An exposed phenylalanine sits on a strand of NapD, a chaperone from Burkholderiales, in a hydrophobic patch flanked by glutamates. That surface is the target for a 122-residue nanobody. The structures and binding effects here are a model's educated guesses, and none has been measured.

The target: MTLPPTSGSSPPAELAPEIHIAGVLVHCRPAALARVERSVAALERAEPFQSSDDGKLVVVVESASSAGVVETIDAMRELPGVLDVSLVYQHAEPASSLEQEIDP

The starting nanobody: QVQLQESGGGLVQAGGSLRLSCAVSGSSIRYYSMGWYRQAPGKQREFVASITIVGNIYYRDSVKGRFTISRDNAKNTVYLQMNSLKPEDTAVYYCNAIIRNFLQGGERYSYWGQGTQVTVSS

Numbering runs sequentially along each chain, with no antibody scheme. Mutated residues belong to the nanobody, and the partners they contact belong to the target. Each variant is compared with the parent sequence, the best design so far.

## Proline in CDR3

True or false: with Gly105Pro, the nanobody is predicted to bind less well than the parent sequence? True. Gly105 only grazes the target's Tyr89, yet the variant cannot be placed reliably. Proline may forbid a loop shape that glycine allows.

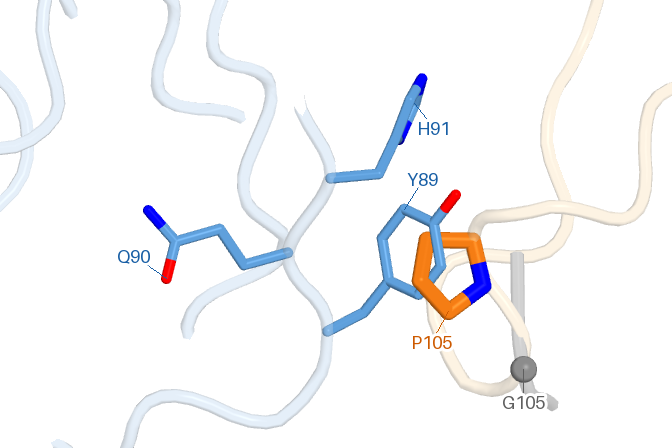
Gly105Pro on the parent's pose near target Tyr89, Gln90 and His91, with the old side chain gray, the new one orange and target residues blue. Dashes in these pictures mark polar contacts in a single prediction; the description keeps to bonds found in a majority of the models.

## Leucine and two charges

True or false: Tyr58Leu, Gly106Arg and Arg108Glu would cost predicted binding? True, a great deal, and no convincing pose remains. In the parent, Tyr58 rests against the target's Pro4, Ile19 and Ala95, Gly106 brushes Tyr89, and Arg108 forms a salt bridge with Glu101. Putting an acid opposite that glutamate is one plausible culprit.

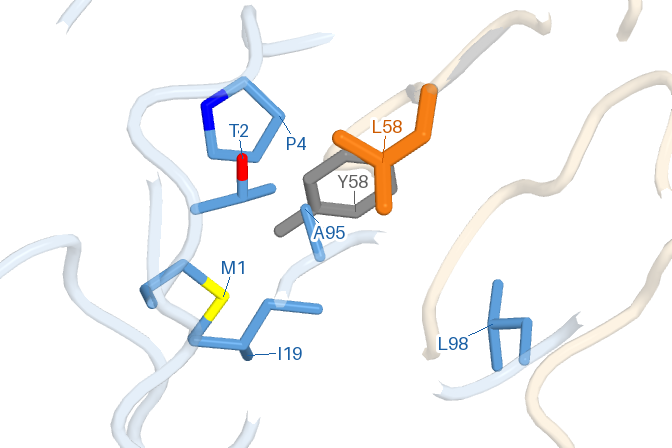
Tyr58Leu on the parent's pose, with target Pro4, Ile19, Ala95 and Leu98.

## Three mutations in CDR2

Are Thr52Tyr, Val54Asn and Asn56Arg neutral for predicted binding? No, they are detrimental, and the pose becomes uncertain. All three original residues sit by the target's Glu62, and Thr52 hydrogen-bonds to it. Tyrosine may be too large for that job.

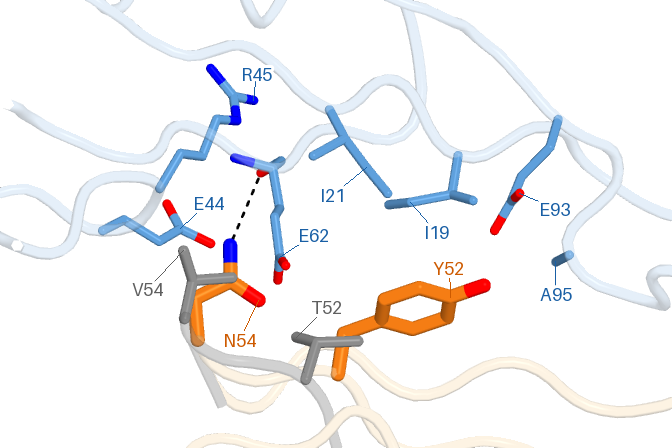
Thr52Tyr and Val54Asn, with target residues including Arg45 and Glu62.

## Positions 33, 54 and 58

Up, down or flat: predicted binding after Ser33Arg, Val54Thr and Tyr58Phe? Up, and this becomes the parent sequence. Ser33 has no lasting partner, whereas arginine pairs with the target's Glu93 and Glu101 and lies against Leu98. Thr54 adds hydrogen bonds to Glu62, and Phe58 keeps Ile19 and Ala95 while trading Pro4 for Leu98. The pose also shifts, so the credit cannot be divided.

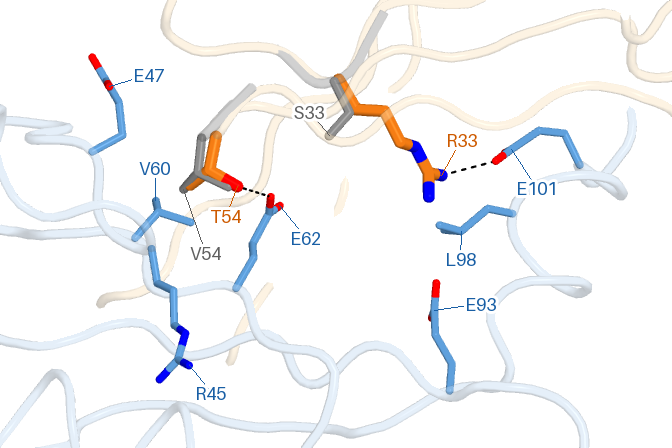
Val54Thr and Ser33Arg, with target Glu62, Glu93, Leu98 and Glu101.

## Resizing two phenylalanines

Do Phe58Trp and Phe102Leu loosen the predicted hold? Yes. Tryptophan finds no new partners. Leucine keeps the target's Gly23, Phe49, Val60 and Tyr89 but loses Ile21 and Ala22, suggesting that it covers this patch less fully than a ring does.

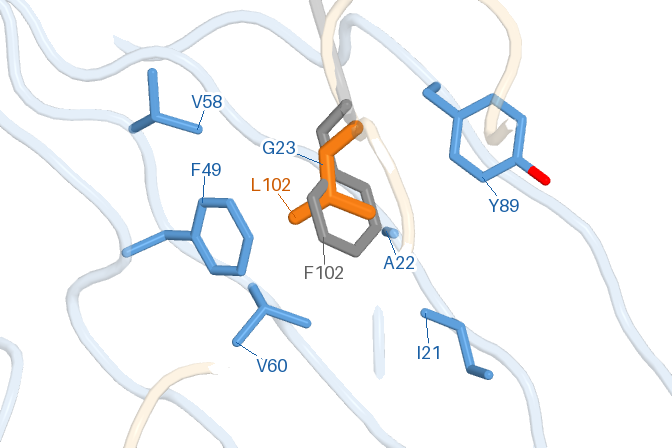
Phe102Leu, with target Ile21, Ala22, Gly23, Phe49 and Val60.

## A charge reversal

True or false: with Glu107Arg, predicted binding falls below the parent's? False, it improves, and the mutation is kept. Contacts don't explain this: neither side chain steadily touches the target, and the nanobody's Arg33 even loses its bridge to Glu101. Extra positive charge may suit this acidic surface from a distance.

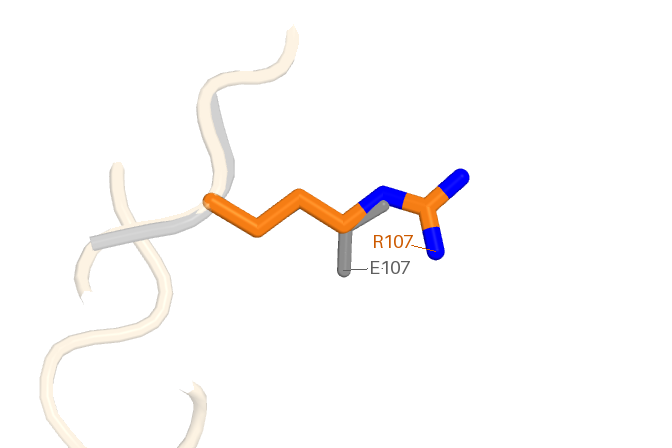
Glu107Arg, with no target residue near enough to draw.

## A ring at position 100

True or false: Arg100Phe would cost predicted binding? True, and heavily. Arginine hydrogen-bonds to the target's Tyr89 and leans on His91. Phenylalanine keeps His91 and adds Ile21, which in this parent apparently cannot make up for the lost polar bond and charge.

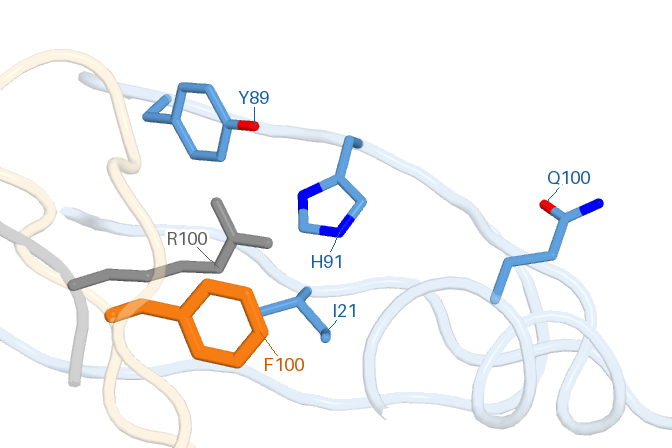
Arg100Phe, with target Ile21, Tyr89 and His91.

## Mutating CDR2 and CDR3 together

Is the combination of Thr54Val, Asn56Arg, Ile98Val and Arg100Phe neutral in the model? No, it is beneficial, and all four carry forward. Val54 gives up threonine's hydrogen bonds, but position 56 goes from a glancing touch to bonding with the backbone of the target's Glu18 and Ser63 and lying against Ala64. Val98 picks up Glu101, and Phe100 meets Ile21.

Arg100Phe is costly alone yet part of a gain here, so context matters. Perhaps Arg56 makes up for the missing charge.

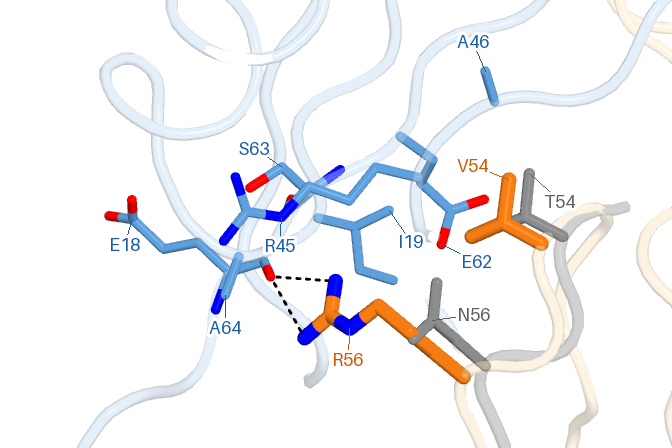
Thr54Val and Asn56Arg, with target Glu18, Glu62, Ser63 and Ala64.

## Two hydroxyls

Up, down or flat: modelled binding after Phe58Tyr and Arg108Thr? Sharply down. Tyrosine keeps the same hydrophobic partners, while threonine loses the salt bridge to the target's Glu101. That bridge is the likelier explanation, although the hydroxyl on the ring could also be unwelcome.

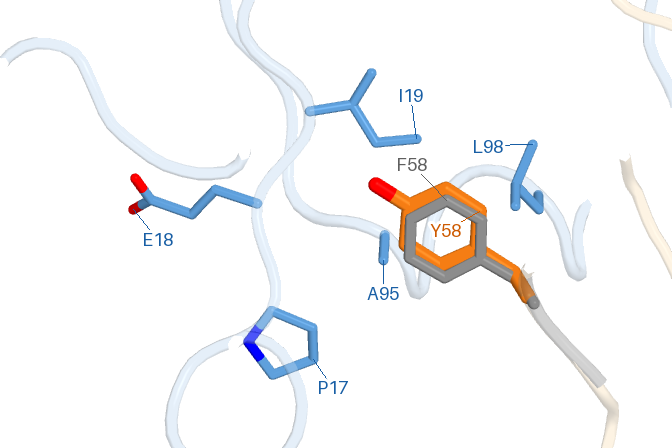
Phe58Tyr, with target Ile19, Ala95 and Leu98.

## Histidine, tryptophan and valine

Do Thr52His, Arg56Trp and Gly105Val reduce the predicted grip? Yes, greatly. His52 loses the hydrogen bond to the target's Glu62. Trp56 lies along Glu62, Ser63 and Ala64 without arginine's backbone bonds, and Val105 drops a faint contact with Tyr89. Bulk seems a poor substitute for well-placed hydrogen bonds here.

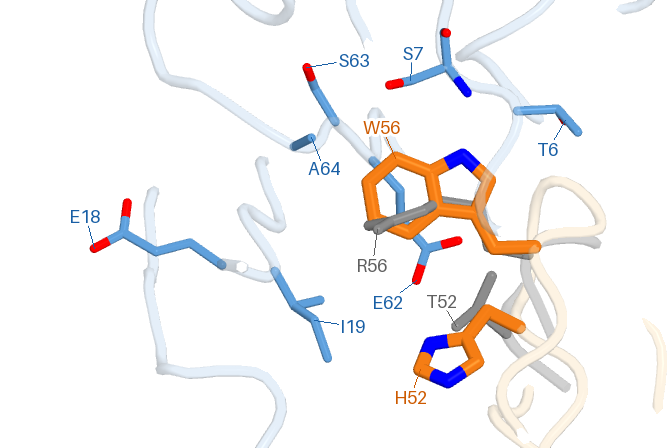
Arg56Trp and Thr52His, with target Glu18, Glu62, Ser63 and Ala64.

## Positions 54, 56, 96 and 106

True or false: with Val54Asn, Arg56His, Asn96His and Gly106Tyr, the nanobody is expected to bind less well? True, far less well, with no trustworthy pose. Asn96 and Gly106 hardly touch the target, so suspicion falls on disturbing Val54's packing against Arg45, Ala46 and Glu62, and Arg56's backbone bonds. A change in loop shape could also contribute.

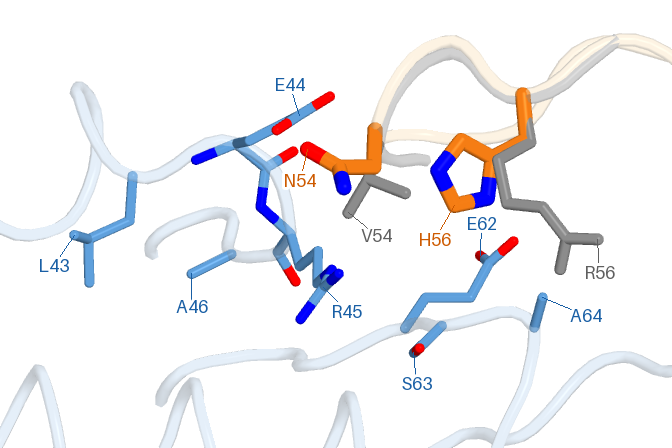
Arg56His and Val54Asn on the parent's pose, with target Arg45, Glu62, Ser63 and Ala64.

## Two serines

True or false: Ser50Arg and Ser110Lys would cost predicted binding? True, by a wide margin. Lys110 turns a hydrogen bond to the target's Glu101 into salt bridges with Glu101 and Asp103, while Arg50, like serine, contacts only Leu98. However, the nanobody's Arg33 loses Glu101 and its Arg56 loses both backbone bonds. The added charges may disrupt better-placed ones.

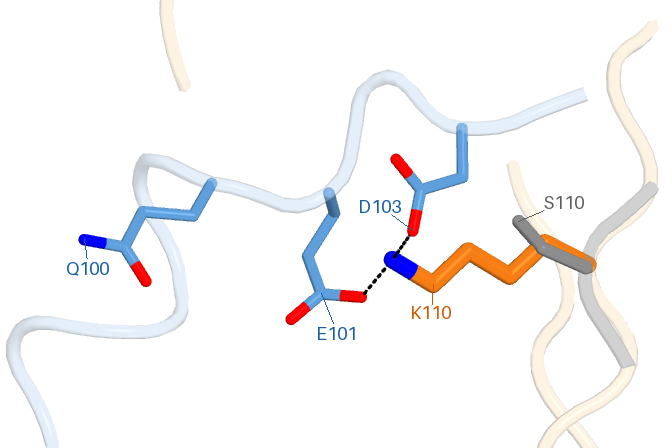
Ser110Lys, with target Gln100, Glu101 and Asp103.

## Beside the target's Phe49

Are Tyr31Ile and Ile99Thr neutral for predicted binding? No, they help, and both join the parent sequence. Ile31 contacts the target's Phe49 as tyrosine does, while Thr99 lets go of it. The nanobody's Phe100 gains His91, but other contacts disappear, so the reason for the improvement is unclear.

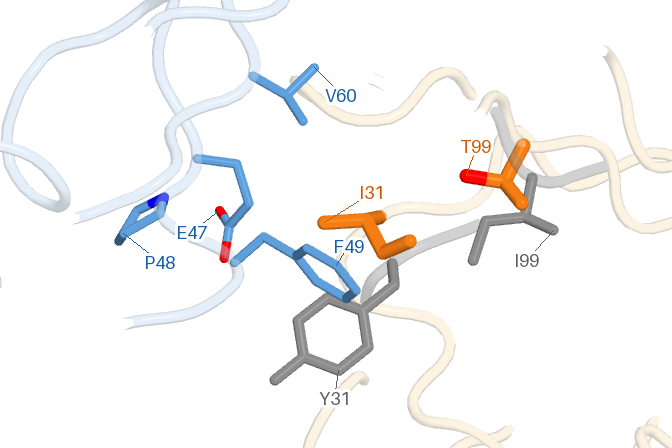
Tyr31Ile and Ile99Thr, with target Glu47, Pro48, Phe49 and Val60.

## Tyrosine, leucine and glycine

Up, down or flat: predicted binding after Phe58Tyr, Phe102Leu and Arg108Gly? Far down. Tyr58 keeps the same partners, Leu102 exchanges the target's Ile21 for Phe49, and Gly108 cannot bridge to Glu101. Each loss of Arg108 so far has accompanied a mutation at position 58, so their effects remain entangled.

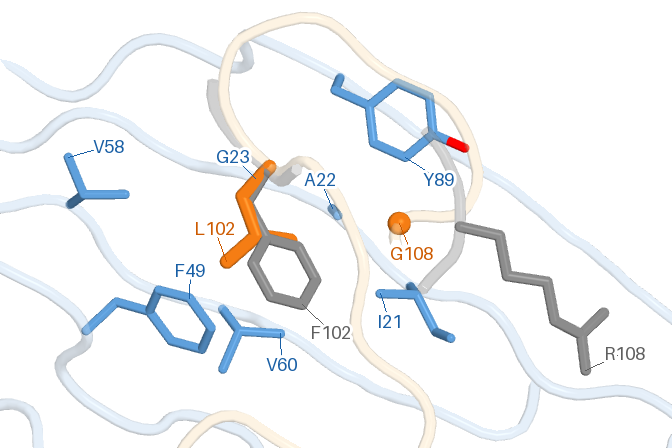
Phe102Leu and Arg108Gly, with target Ile21, Gly23, Phe49 and Val60.

## Mutating CDR1 and CDR3 together

Do Arg33Ser, Asn96His, Asn101Leu and Ser110Lys weaken the computed hold? Yes, severely. Ser33 gives up both the bridge to the target's Glu93 and the contact with Leu98. His96 and Lys110 engage Glu101, apparently without compensating, and position 101 of the nanobody still has no steady partner.

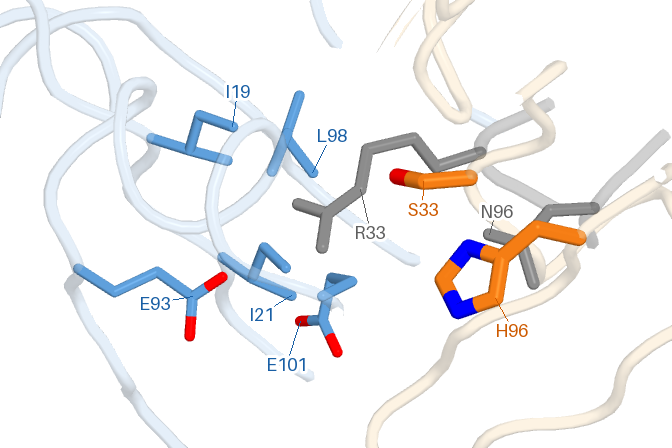
Arg33Ser and Asn96His, with target Glu93, Leu98 and Glu101.

## Along CDR3

True or false: with Val98Ile, Asn101Ile, Phe102Tyr and Leu103Phe, predicted binding falls short of the parent's? True. Ile101 newly reaches the target's Phe49 and Val60, but Tyr102 leaves Ile21, Gly23 and Val60. Phe103 trades Val58 for Tyr89, and Ile98 loses a faint touch on Glu101. The loop seems to settle less well on the hydrophobic patch.

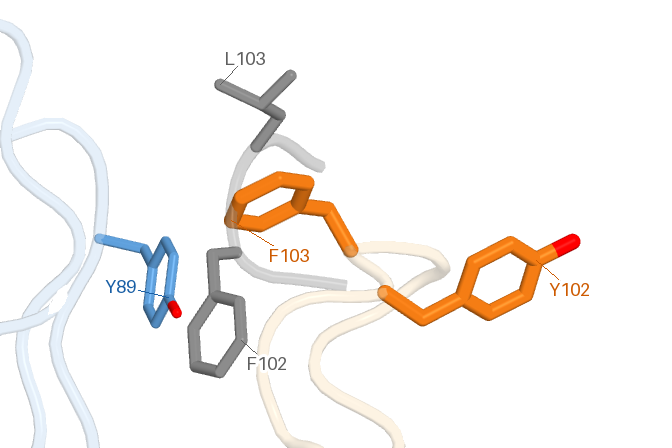
Phe102Tyr and Leu103Phe near target Tyr89, with the parent laid onto the new pose.

## What the predictions favor

The best design carries Tyr31Ile, Ser33Arg, Asn56Arg, Tyr58Phe, Ile98Val, Ile99Thr, Arg100Phe and Glu107Arg. It is predicted to bind far better than the start, with a confidently modelled interface.

Its sequence: QVQLQESGGGLVQAGGSLRLSCAVSGSSIRIYRMGWYRQAPGKQREFVASITIVGRIFYRDSVKGRFTISRDNAKNTVYLQMNSLKPEDTAVYYCNAVTFNFLQGGRRYSYWGQGTQVTVSS

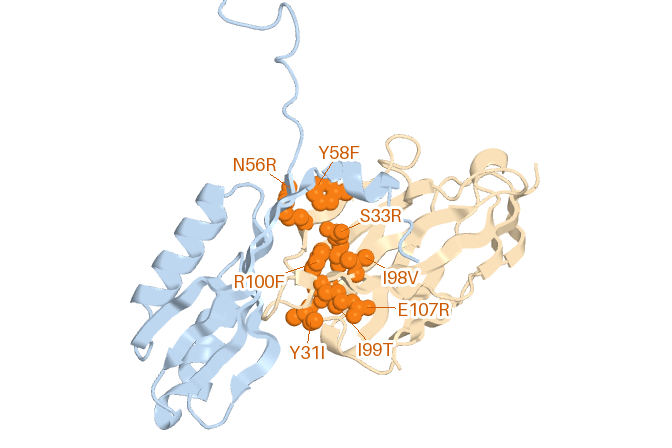
The final complex, with the target pale blue, the nanobody pale orange and the changed side chains as orange spheres.

The predictions favor hydrophobic side chains over the target's strands: the nanobody's Phe102 on Ile21, Gly23 and Val60, Leu103 on Val58, Ile53 on Val60, and Ile31 on Phe49. The nanobody's Phe58 and Phe47 cover the helix around the target's Leu98.

Around these patches, they favor well-placed arginines and small hydrogen-bond donors. The nanobody's Arg30, Arg33 and Arg108 pair with the target's Glu47, Glu93 and Glu101, respectively, while Arg56 bonds to the backbone of Glu18. Thr52 bonds to Glu62, and Ser110 to Glu101. Arginine also helps at position 107, without direct contact.

The predictions argue against proline at nanobody position 105, and against Arg100Phe on its own. With less certainty, because these mutations come in groups, they discourage rings at 52, asparagine at 54, large basic residues at 50 and 110, and replacing Arg33, Arg56, Phe58, Phe102 or Arg108.